Mutating a minibinder against a fungal phosphoglycerate mutase-like protein

The site on this phosphoglycerate mutase-like protein from Agaricales posed a mixed chemical problem. Hydrophobic side chains lay among hydroxyl groups, backbone amides and charges of both signs, so a binder had to shield the greasy parts from water without leaving the polar ones unpaired. All structures and changes in binding described here came from computation, and none was measured.

Target sequence: MSLLARVYIVRHGETNENRNGIIQGQLDTSLNGLGLEQARLVGEALRSVPFDIAFCSDLSRAVKTAEAILTHHPTVVTLHKQQELRERHMGEMQGKTTETKLQAGAGGRTIESGPFFAARAESWWMKYILDGTTSLPQRDNPYHILVTTHGGFIGTLVRSLIGNGKAGCAEGVAIRRCFNTSVTIIEVTRGRKGIITQWGDISHLKGLAEEKVENNVDEAEVDSADTAH

Starting binder, a helical design of 91 residues: MSDDDDDDDDFAGFPMAWNEIIRRVFMRDLRREHPGLTPEQLEEVRKVMQKELAELEKSANTPEEYAKAMQKVIRKIQRLVRRIRRRRRRR

In silico complex, binder last:
């Protein structure tokens, strides 16, 4: 089974909201200084990847991370900004702390439901990765696709694909938290099946102190039981 | 009853986005494979491809239909490139 595409899914760099435990959702927040440095480092790590296609969330933190990655490429790769790649909409909890979210009931009425968020993520994958790549011209080497998005989106997408049998993990790959600028690689075959060959890699951040490889408070990952880190 | 009627609305916008993506990838690869094409010849190919993609956008109602039609467009364009290159014998 020949490899059709290799998809590089990158979580945006850090924002002050990540650092301070503030729920972002679809607020258009900006990378902080460390986030810009993380974006530069992941861009250096991926500099040899011959990207053919680039998608990103249209939120600034994702756009700026994707631009930093693509800056290393001598050929023009159009960056396709898409609302479908946005983080989970957190309604009236956006801009509030994780603690405030746990205590507030009223904000839940405006939050994008988990099932709707999962459907949106899987629909994007089916539409732009599975269906879209079958429309590409046949060639001998795989297409390389950049996707820059958000932690909640990545976690939700991957869990949905595994749960529905549309993806599996390669030997030795374990699903874990996706840190800012982590790189996840999914290989796609003509059988319309994904193989996760790399999950949440942050090796490009090894020169940074561990406390600077920080907190991944994201909207789909926020549970009362797991907020202790 | 047809349970497919509403699925076509979920397809809305996909052909427009993917037409642009495929056009850019194809034209980049074409330039690499045929470095002797002039900017004017590349523009001729681009215009023909854009016309074919516009017709595809009107006619494809599912991702499967889109993929089949797109492969036909790609083959048409490849034949056009061969004709254009044959015209370049200097006289």
């Amino acid at each position: 089974m020949s490899l059709l595409a290799r998809v590089y899914i990158v979580r945006h760099g850090e924002t002050n909201e990540n650092r301070n435990g503030i729920i972002q959702g679809q607020l258009d927040t900006s990378l902080n200084g460390l986030g810009l440095e993380q974006a530069r480092l992941v861009g250096e790590a991926l500099r040899s990847v011959p990207f053919d296609i680039a998608f990103c969330s249209d939120l600034s933190r994702a756009v700026k991370t994707a631009e930093a990655i693509l800056t290393h490429h001598p050929t023009v790769v159009t960056l396709h900004k898409q609302q479908e790649l946005r983080e989970r909409h957190m309604g009236e909890m956006q801009g509030k702390t994780t603690e405030t979210k746990l205590q507030a009931g009223a904000g839940g009425r405006t939050i994008e439901s988990g099932p709707f968020f999962a459907a949106r993520a899987e629909s994007w994958w089916m539409k732009y990765i599975l269906d879209g790549t079958t429309s590409l011209p046949q060639r001998d080497n795989p297409y390389h696709i950049l996707v820059t998005t958000h932690g909640g989106f990545i976690g939700t997408l991957v869990r949905s694909l595994i749960g529905n049998g549309k993806a599996g993990c390669a030997e030795g790959v374990a699903i874990r938290r996706c840190f800012n600028t982590s790189v996840t690689i999914i290989e796609v075959t003509r059988g319309r099946k994904g193989i996760i060959t790399q999950w949440g890699d942050i090796s490009h951040l090894k020169g940074l102190a561990e406390e600077k490889v920080e907190n991944n408070v994201d909207e789909a990952e926020v549970d009362s039981a797991d907020t202790a880190h | 009853m047809s349970d497919d009627d509403d699925d076509d609305d979920d397809f809305a916008g996909f052909p427009m986005a993917w037409n642009e993506i495929i056009r850019r990838v194809f034209m980049r690869d074409l330039r690499r494979e045929h470095p002797g094409l002039t900017p004017e010849q590349l523009e001729e190919v681009r215009k023909v491809m854009q016309k074919e993609l516009a017709e595809l956008e009107k006619s494809a109602n599912t991702p499967e239909e889109y993929a089949k039609a797109m492969q036909k467009v790609i083959r048409k364009i490849q034949r056009l490139v061969r004709r254009i290159r044959r015209r370049r014998r200097r006289r």

Each round mutated the baseline, meaning the best design so far, and was judged against it.

Round 1. R24A removed an arginine on binder helix 1 that lay against target T78 and hydrogen-bonded to it. Computed binding was essentially unchanged, and the mutation was not kept. Alanine made no lasting contact, which suggested that the arginine's interaction had been worth little overall.

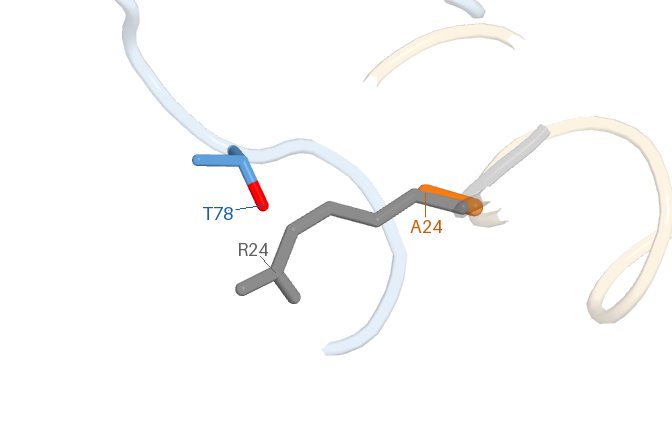
R24A beside target T78, with the old side chain in gray, the new one in orange and the target in blue. Each close-up shows one of several predicted models, with close polar atoms joined by dashes; a bond that most other predictions lack is treated as absent in the text.

Round 2. I74N replaced a helix 3 isoleucine that rested on target P137. Computed binding went down sharply, and the baseline stood. The variant could not be placed reliably on the target. A polar amide was probably a poor partner for the nonpolar proline ring, though it may also have unsettled the binder's helix.

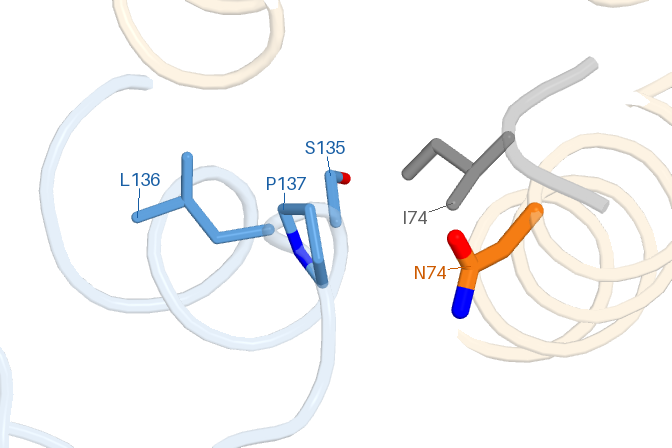
I74N with target S135, L136 and P137.

Round 3. F14Y/A67R changed a helix 1 phenylalanine lying on target K127 and Y128, and a helix 3 alanine that grazed target T134 and S135. The pair came out behind in the prediction and was dropped. The binder shifted, its Y14 kept only target K127, and its R67 approached target R192. Helix 3 also lost contacts with target D131 and S135. Either the added hydroxyl or repulsion between the arginines could have been responsible.

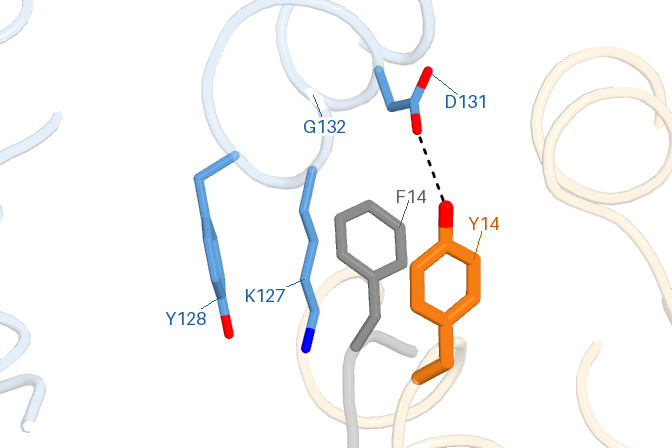
F14Y with target K127, Y128, D131 and G132.

Round 4. P63R replaced a helix 3 proline that touched target D131. The calculation had no real preference, so proline stayed. The arginine formed a salt bridge with target D131, while hydrogen bonds elsewhere were both gained and lost. An exposed ion pair may have done little more than repay the cost of shedding water and fixing a flexible side chain.

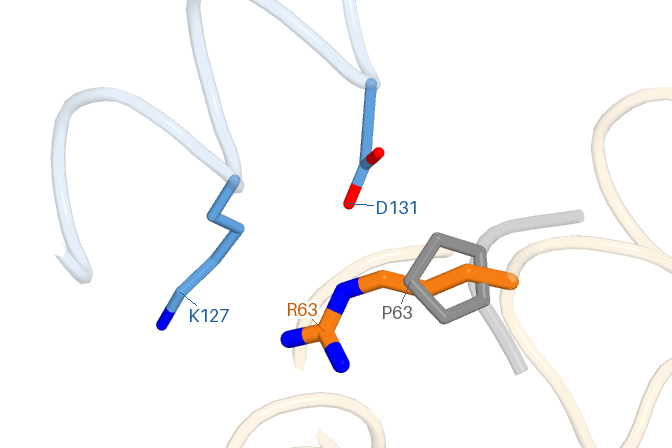
P63R near target K127 and D131.

Round 5. F14M/R32H altered the ring on target K127 and Y128, along with a helix 1 arginine that brushed target T75. The variant was inferior by the score and was set aside. No dependable binding geometry emerged. Flexible methionine might have been a poor substitute for a flat ring, but the two effects could not be separated.

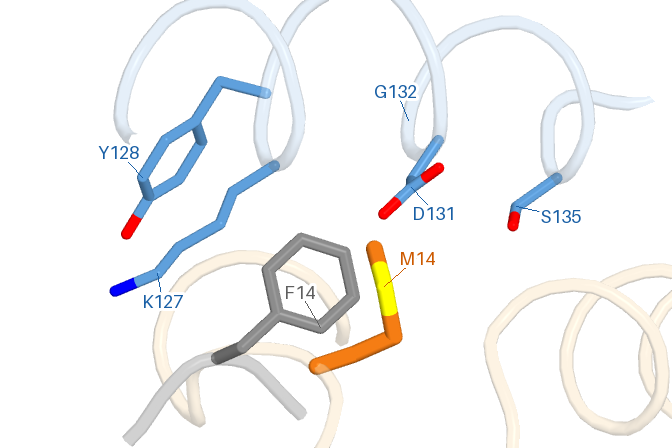
F14M among target K127, Y128, D131, G132 and S135.

Round 6. Q71E changed a helix 3 glutamine that hydrogen-bonded to the backbone of target S135 and L136. It was predicted to diminish binding, and glutamine was retained. The glutamate only skimmed target Q138, and binder F14 and M70 slipped off target Y128 and S135, respectively. The likely reason was that an amide can donate hydrogen bonds to backbone carbonyls, whereas a carboxylate cannot.

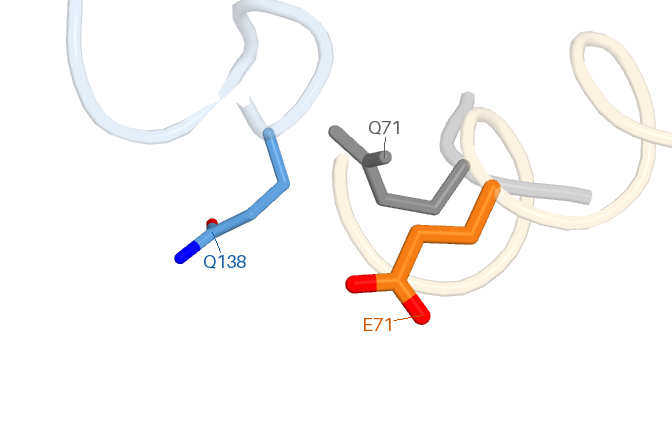
Q71E near target Q138, with the old binder superimposed on the new pose.

Round 7. R28E/P63H replaced a helix 1 arginine, salt-bridged to target D52 and close to target R139, and the proline on target D131. The calculation strongly disfavored the pair, which was discarded. No trustworthy pose was found. Charge reversal beside target D52 was a plausible cause, particularly as position 63 had tolerated arginine, but histidine there was never tested alone.

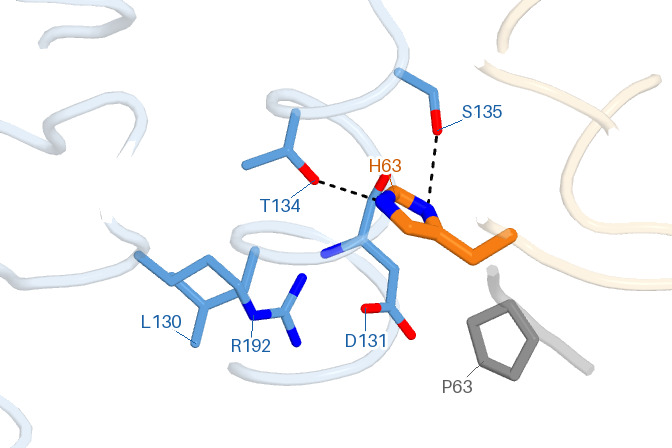
P63H with target L130, D131, T134, S135 and R192.

Round 8. R28M/R32H exchanged the arginine paired with target D52 and the one at the edge of target T75. Computed binding fell steeply, leaving the baseline in place. The complex had no well-defined arrangement. Methionine could not form the salt bridge, so lost attraction might have hurt even without repulsion, although R32H may have shared the blame.

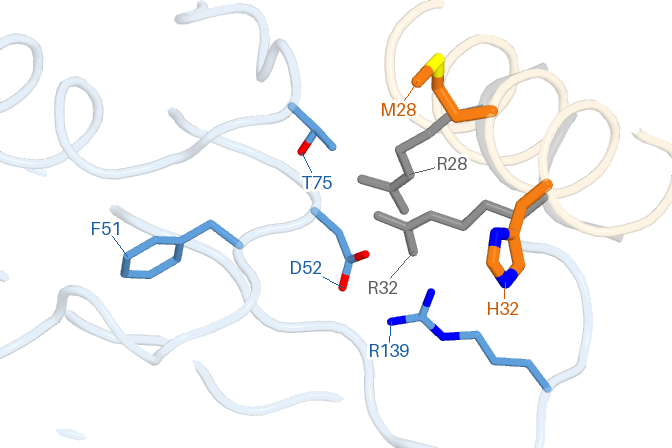
R28M/R32H overlaid on the baseline pose, with target F51, D52, T75 and R139.

Round 9. I22S/R24Q changed a helix 1 isoleucine against target S135 and the arginine bonded to target T78. This variant finished behind in the prediction and was not adopted. Glutamine still hydrogen-bonded to target T78, but serine hardly reached target S135 and L136, and binder Q71 lost its bond to the target S135 backbone. Since position 24 had tolerated alanine, lost bulk at 22 seemed the likelier cause.

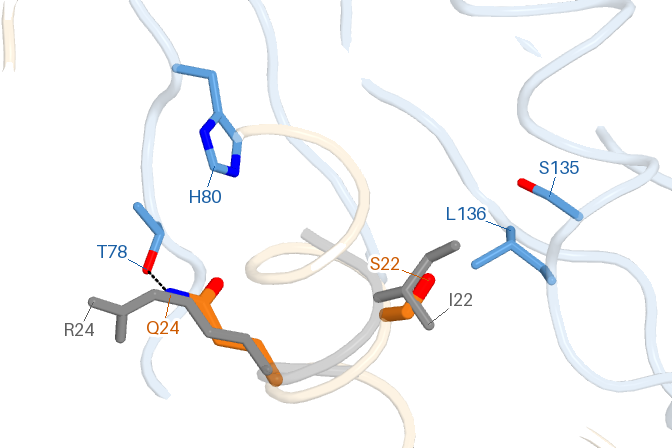
I22S/R24Q with target T78, H80, S135 and L136.

Round 10. F14L/I22R replaced the phenylalanine on target K127 and Y128 and the isoleucine on target S135. Computed binding went down, and neither mutation was kept. With the pose uncertain, contacts offered no explanation. Losing the ring and partly burying a charge were both possible costs.

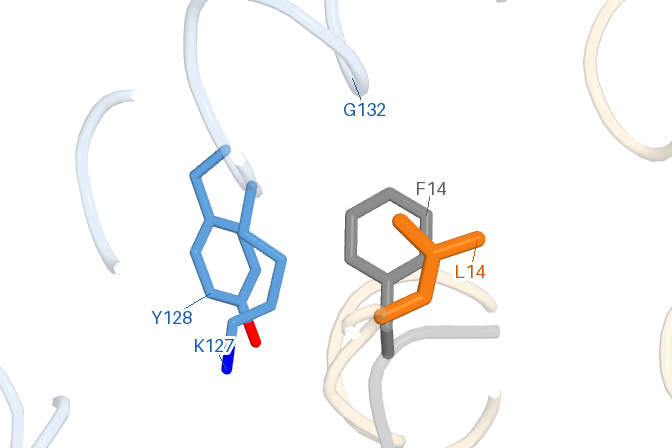
F14L overlaid on the baseline pose, with target K127, Y128 and G132.

Round 11. R24E/K47R changed the arginine on target T78 and a helix 2 lysine with no persistent target contact. The pair was predicted to boost binding greatly and became the baseline. Binder E24 hydrogen-bonded to both the side chain and the backbone of target T78, while binder R47 made no lasting contact. Binder W18 gained a hydrogen bond to target S135, and binder R28 gained one to the target D52 backbone. A carboxylate can accept bonds from a hydroxyl and a backbone NH together, which offered a plausible explanation, although neither mutation was tested alone.

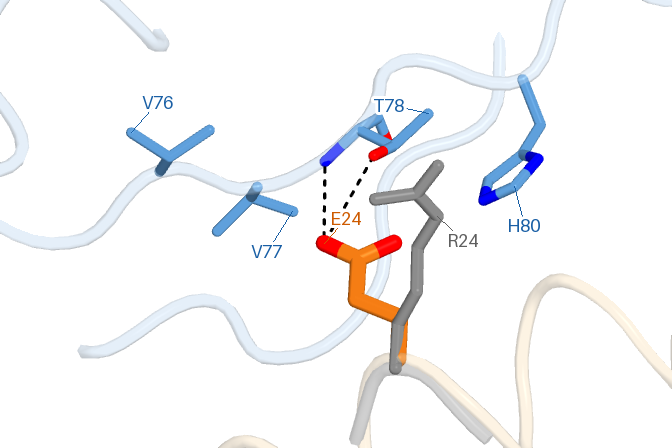
R24E with target V76, V77, T78 and H80.

Round 12. F14Y/I21S altered the ring on target K127 and Y128 and a helix 1 isoleucine seated on the target strand residues I53, F55 and H80. By the score it was far inferior to the new baseline, which held. The binder found no reliable placement. Serine probably covered the hydrophobic patch poorly, though the tyrosine could also have contributed.

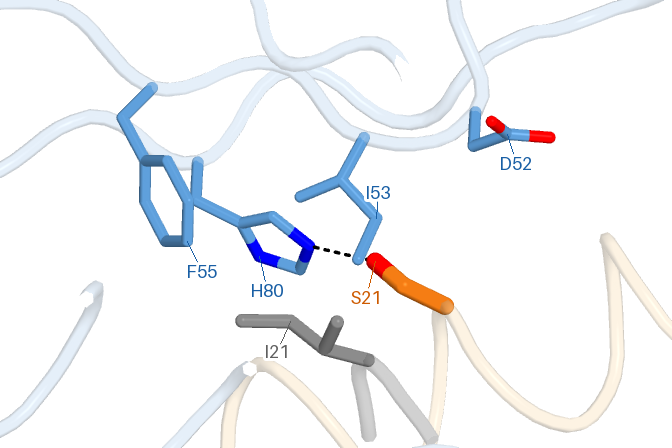
I21S with target D52, I53, F55 and H80.

Round 13. F14A/I21R again replaced the phenylalanine on target K127 and Y128 and the isoleucine on target I53, F55 and H80. The variant came out far behind in the prediction and was dropped. Its pose was unresolved. Stripping away a ring and pushing a charge onto a largely nonpolar patch could each have been costly.

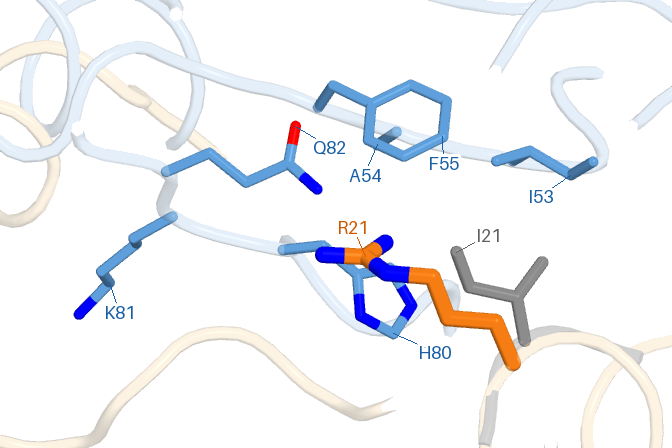
I21R overlaid on the baseline pose, with target I53, A54, F55, H80, K81 and Q82.

Round 14. F14L changed only the phenylalanine lying on target K127 and Y128. Computed binding dropped sharply, so the ring stayed. Leucine touched target D131 instead, binder W18 lost its hydrogen bond to target S135, and binder I22 left target L136. Hydrophobicity alone was apparently insufficient at position 14, where the ring's reach and flat face seemed to matter.

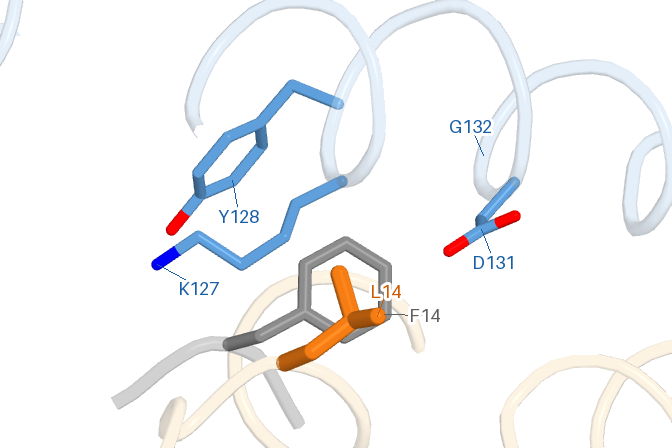
F14L with target K127, Y128, D131 and G132.

Round 15. I22V shortened an isoleucine that, in this baseline, lay against target L136 and P137. The calculation disfavored it, and isoleucine remained. Valine only grazed target S135, L136 and P137, and binder F14 moved from target K127 and Y128 to D131. As with serine earlier, the smaller side chain probably failed to fill the space.

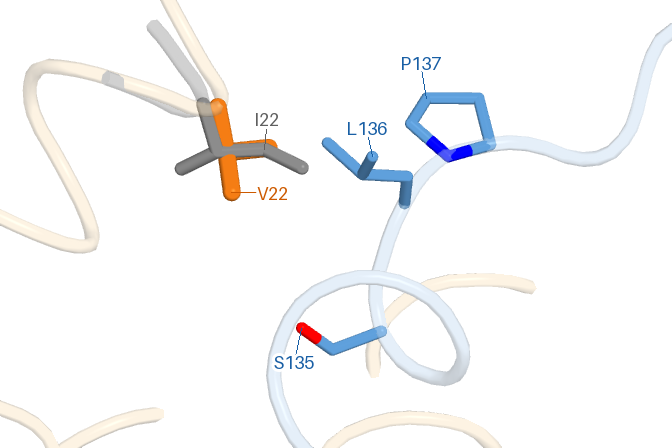
I22V beside target S135, L136 and P137.

Round 16. V25Y/I74M replaced a helix 1 valine on target I53 and Y143 and the isoleucine on target P137. The pair was predicted to diminish binding greatly and was discarded. Tyrosine kept the valine's partners, reached target D52 and hydrogen-bonded to target R139, but methionine held no steady contact. The binder shifted, pulling its F14 off target K127 and Y128 and its E24 off the target T78 backbone. These losses apparently outweighed the local gains, and either mutation might have caused the shift.

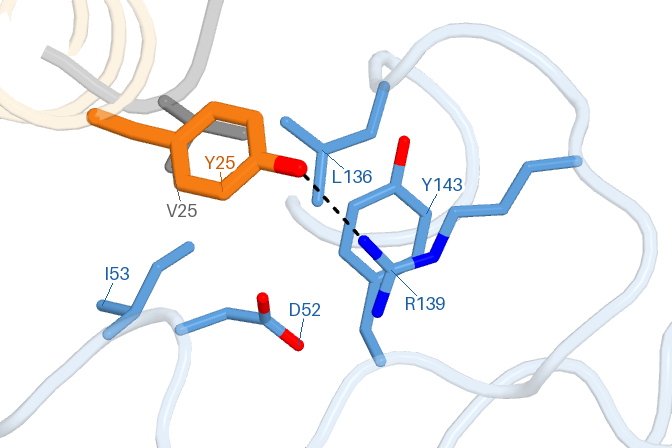
V25Y with target D52, I53, L136, R139 and Y143.

Round 17. A17V enlarged a helix 1 alanine that scarcely reached target Y128. Computed binding went up, and this variant became the baseline. Valine nestled against target H80 and Y128, probably filling a gap between strand and helix. Binder F14, I22 and E24 gained contacts with target G132, S135 and V77, respectively, although binder W18 lost its bond to target S135 and binder V25 left target I53.

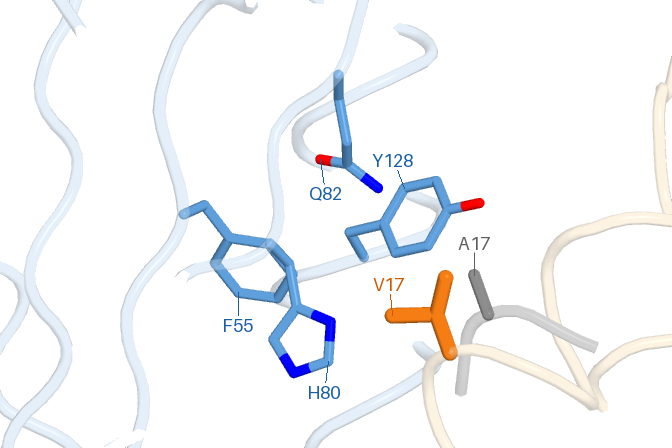
A17V with target F55, H80, Q82 and Y128.

Round 18. R28Y/D29P replaced the arginine that paired with target D52 and touched target T75, and a helix 1 aspartate salt-bridged to target R139 near target D52. The calculation heavily disfavored the variant, and the baseline stood. No credible pose was obtained. Neither new residue could form a salt bridge, and proline probably disrupted the helix, but their shares of the loss were unknown.

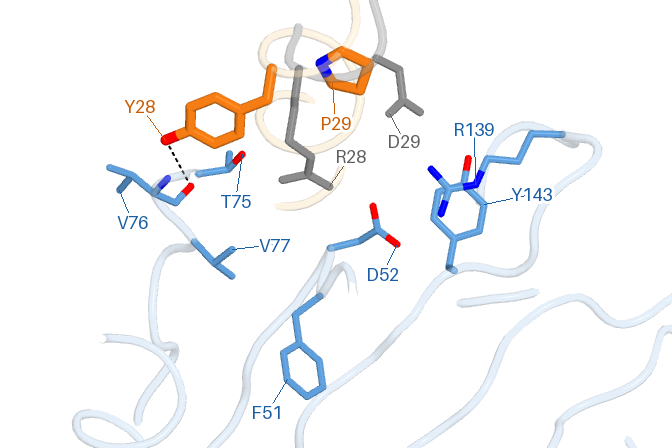
R28Y/D29P with target F51, D52, T75, V76, V77, R139 and Y143.

The best design overall was the round 17 variant, carrying A17V/R24E/K47R. It came out far ahead of the start in the prediction, with a confidently modelled interface.

Final binder sequence: MSDDDDDDDDFAGFPMVWNEIIREVFMRDLRREHPGLTPEQLEEVRRVMQKELAELEKSANTPEEYAKAMQKVIRKIQRLVRRIRRRRRRR

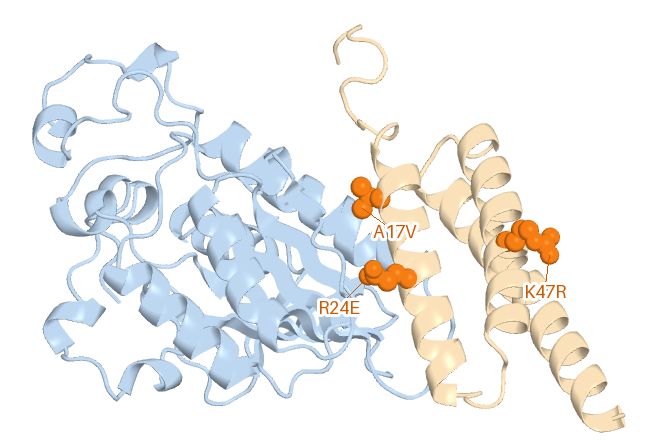
The final complex, with the target in pale blue, the binder in pale orange and the side chains changed by A17V/R24E/K47R as orange spheres.

Against this target, the predictions favored a closely fitted hydrophobic face on binder helix 1. It had phenylalanine at 14 against target K127 and Y128, valine at 17 between target H80 and Y128, isoleucine at 21 over target I53 and F55, and isoleucine at 22 beside target L136. The case for position 21 rested on double mutants. Binder W18 spanned target I53, Y128 and L136, but was never varied.

Around that face, the predictions favored matched polar groups: glutamate at binder position 24 for target T78, glutamine at 71 for the target backbone around S135, and arginine at 28 and aspartate at 29 opposite target D52 and R139. Of these preferences, only the one at 71 was isolated by a single mutation. Isoleucine at 74 supplied a further nonpolar contact with target P137.

An extra salt bridge to target D131 brought no computed gain. The calculations argued against replacing binder F14, shrinking I22, making I74 polar or making Q71 acidic. Less directly, they also argued against polar residues at 21, a bulky ring at 25, loss of the positive charge at 28 and proline at 29.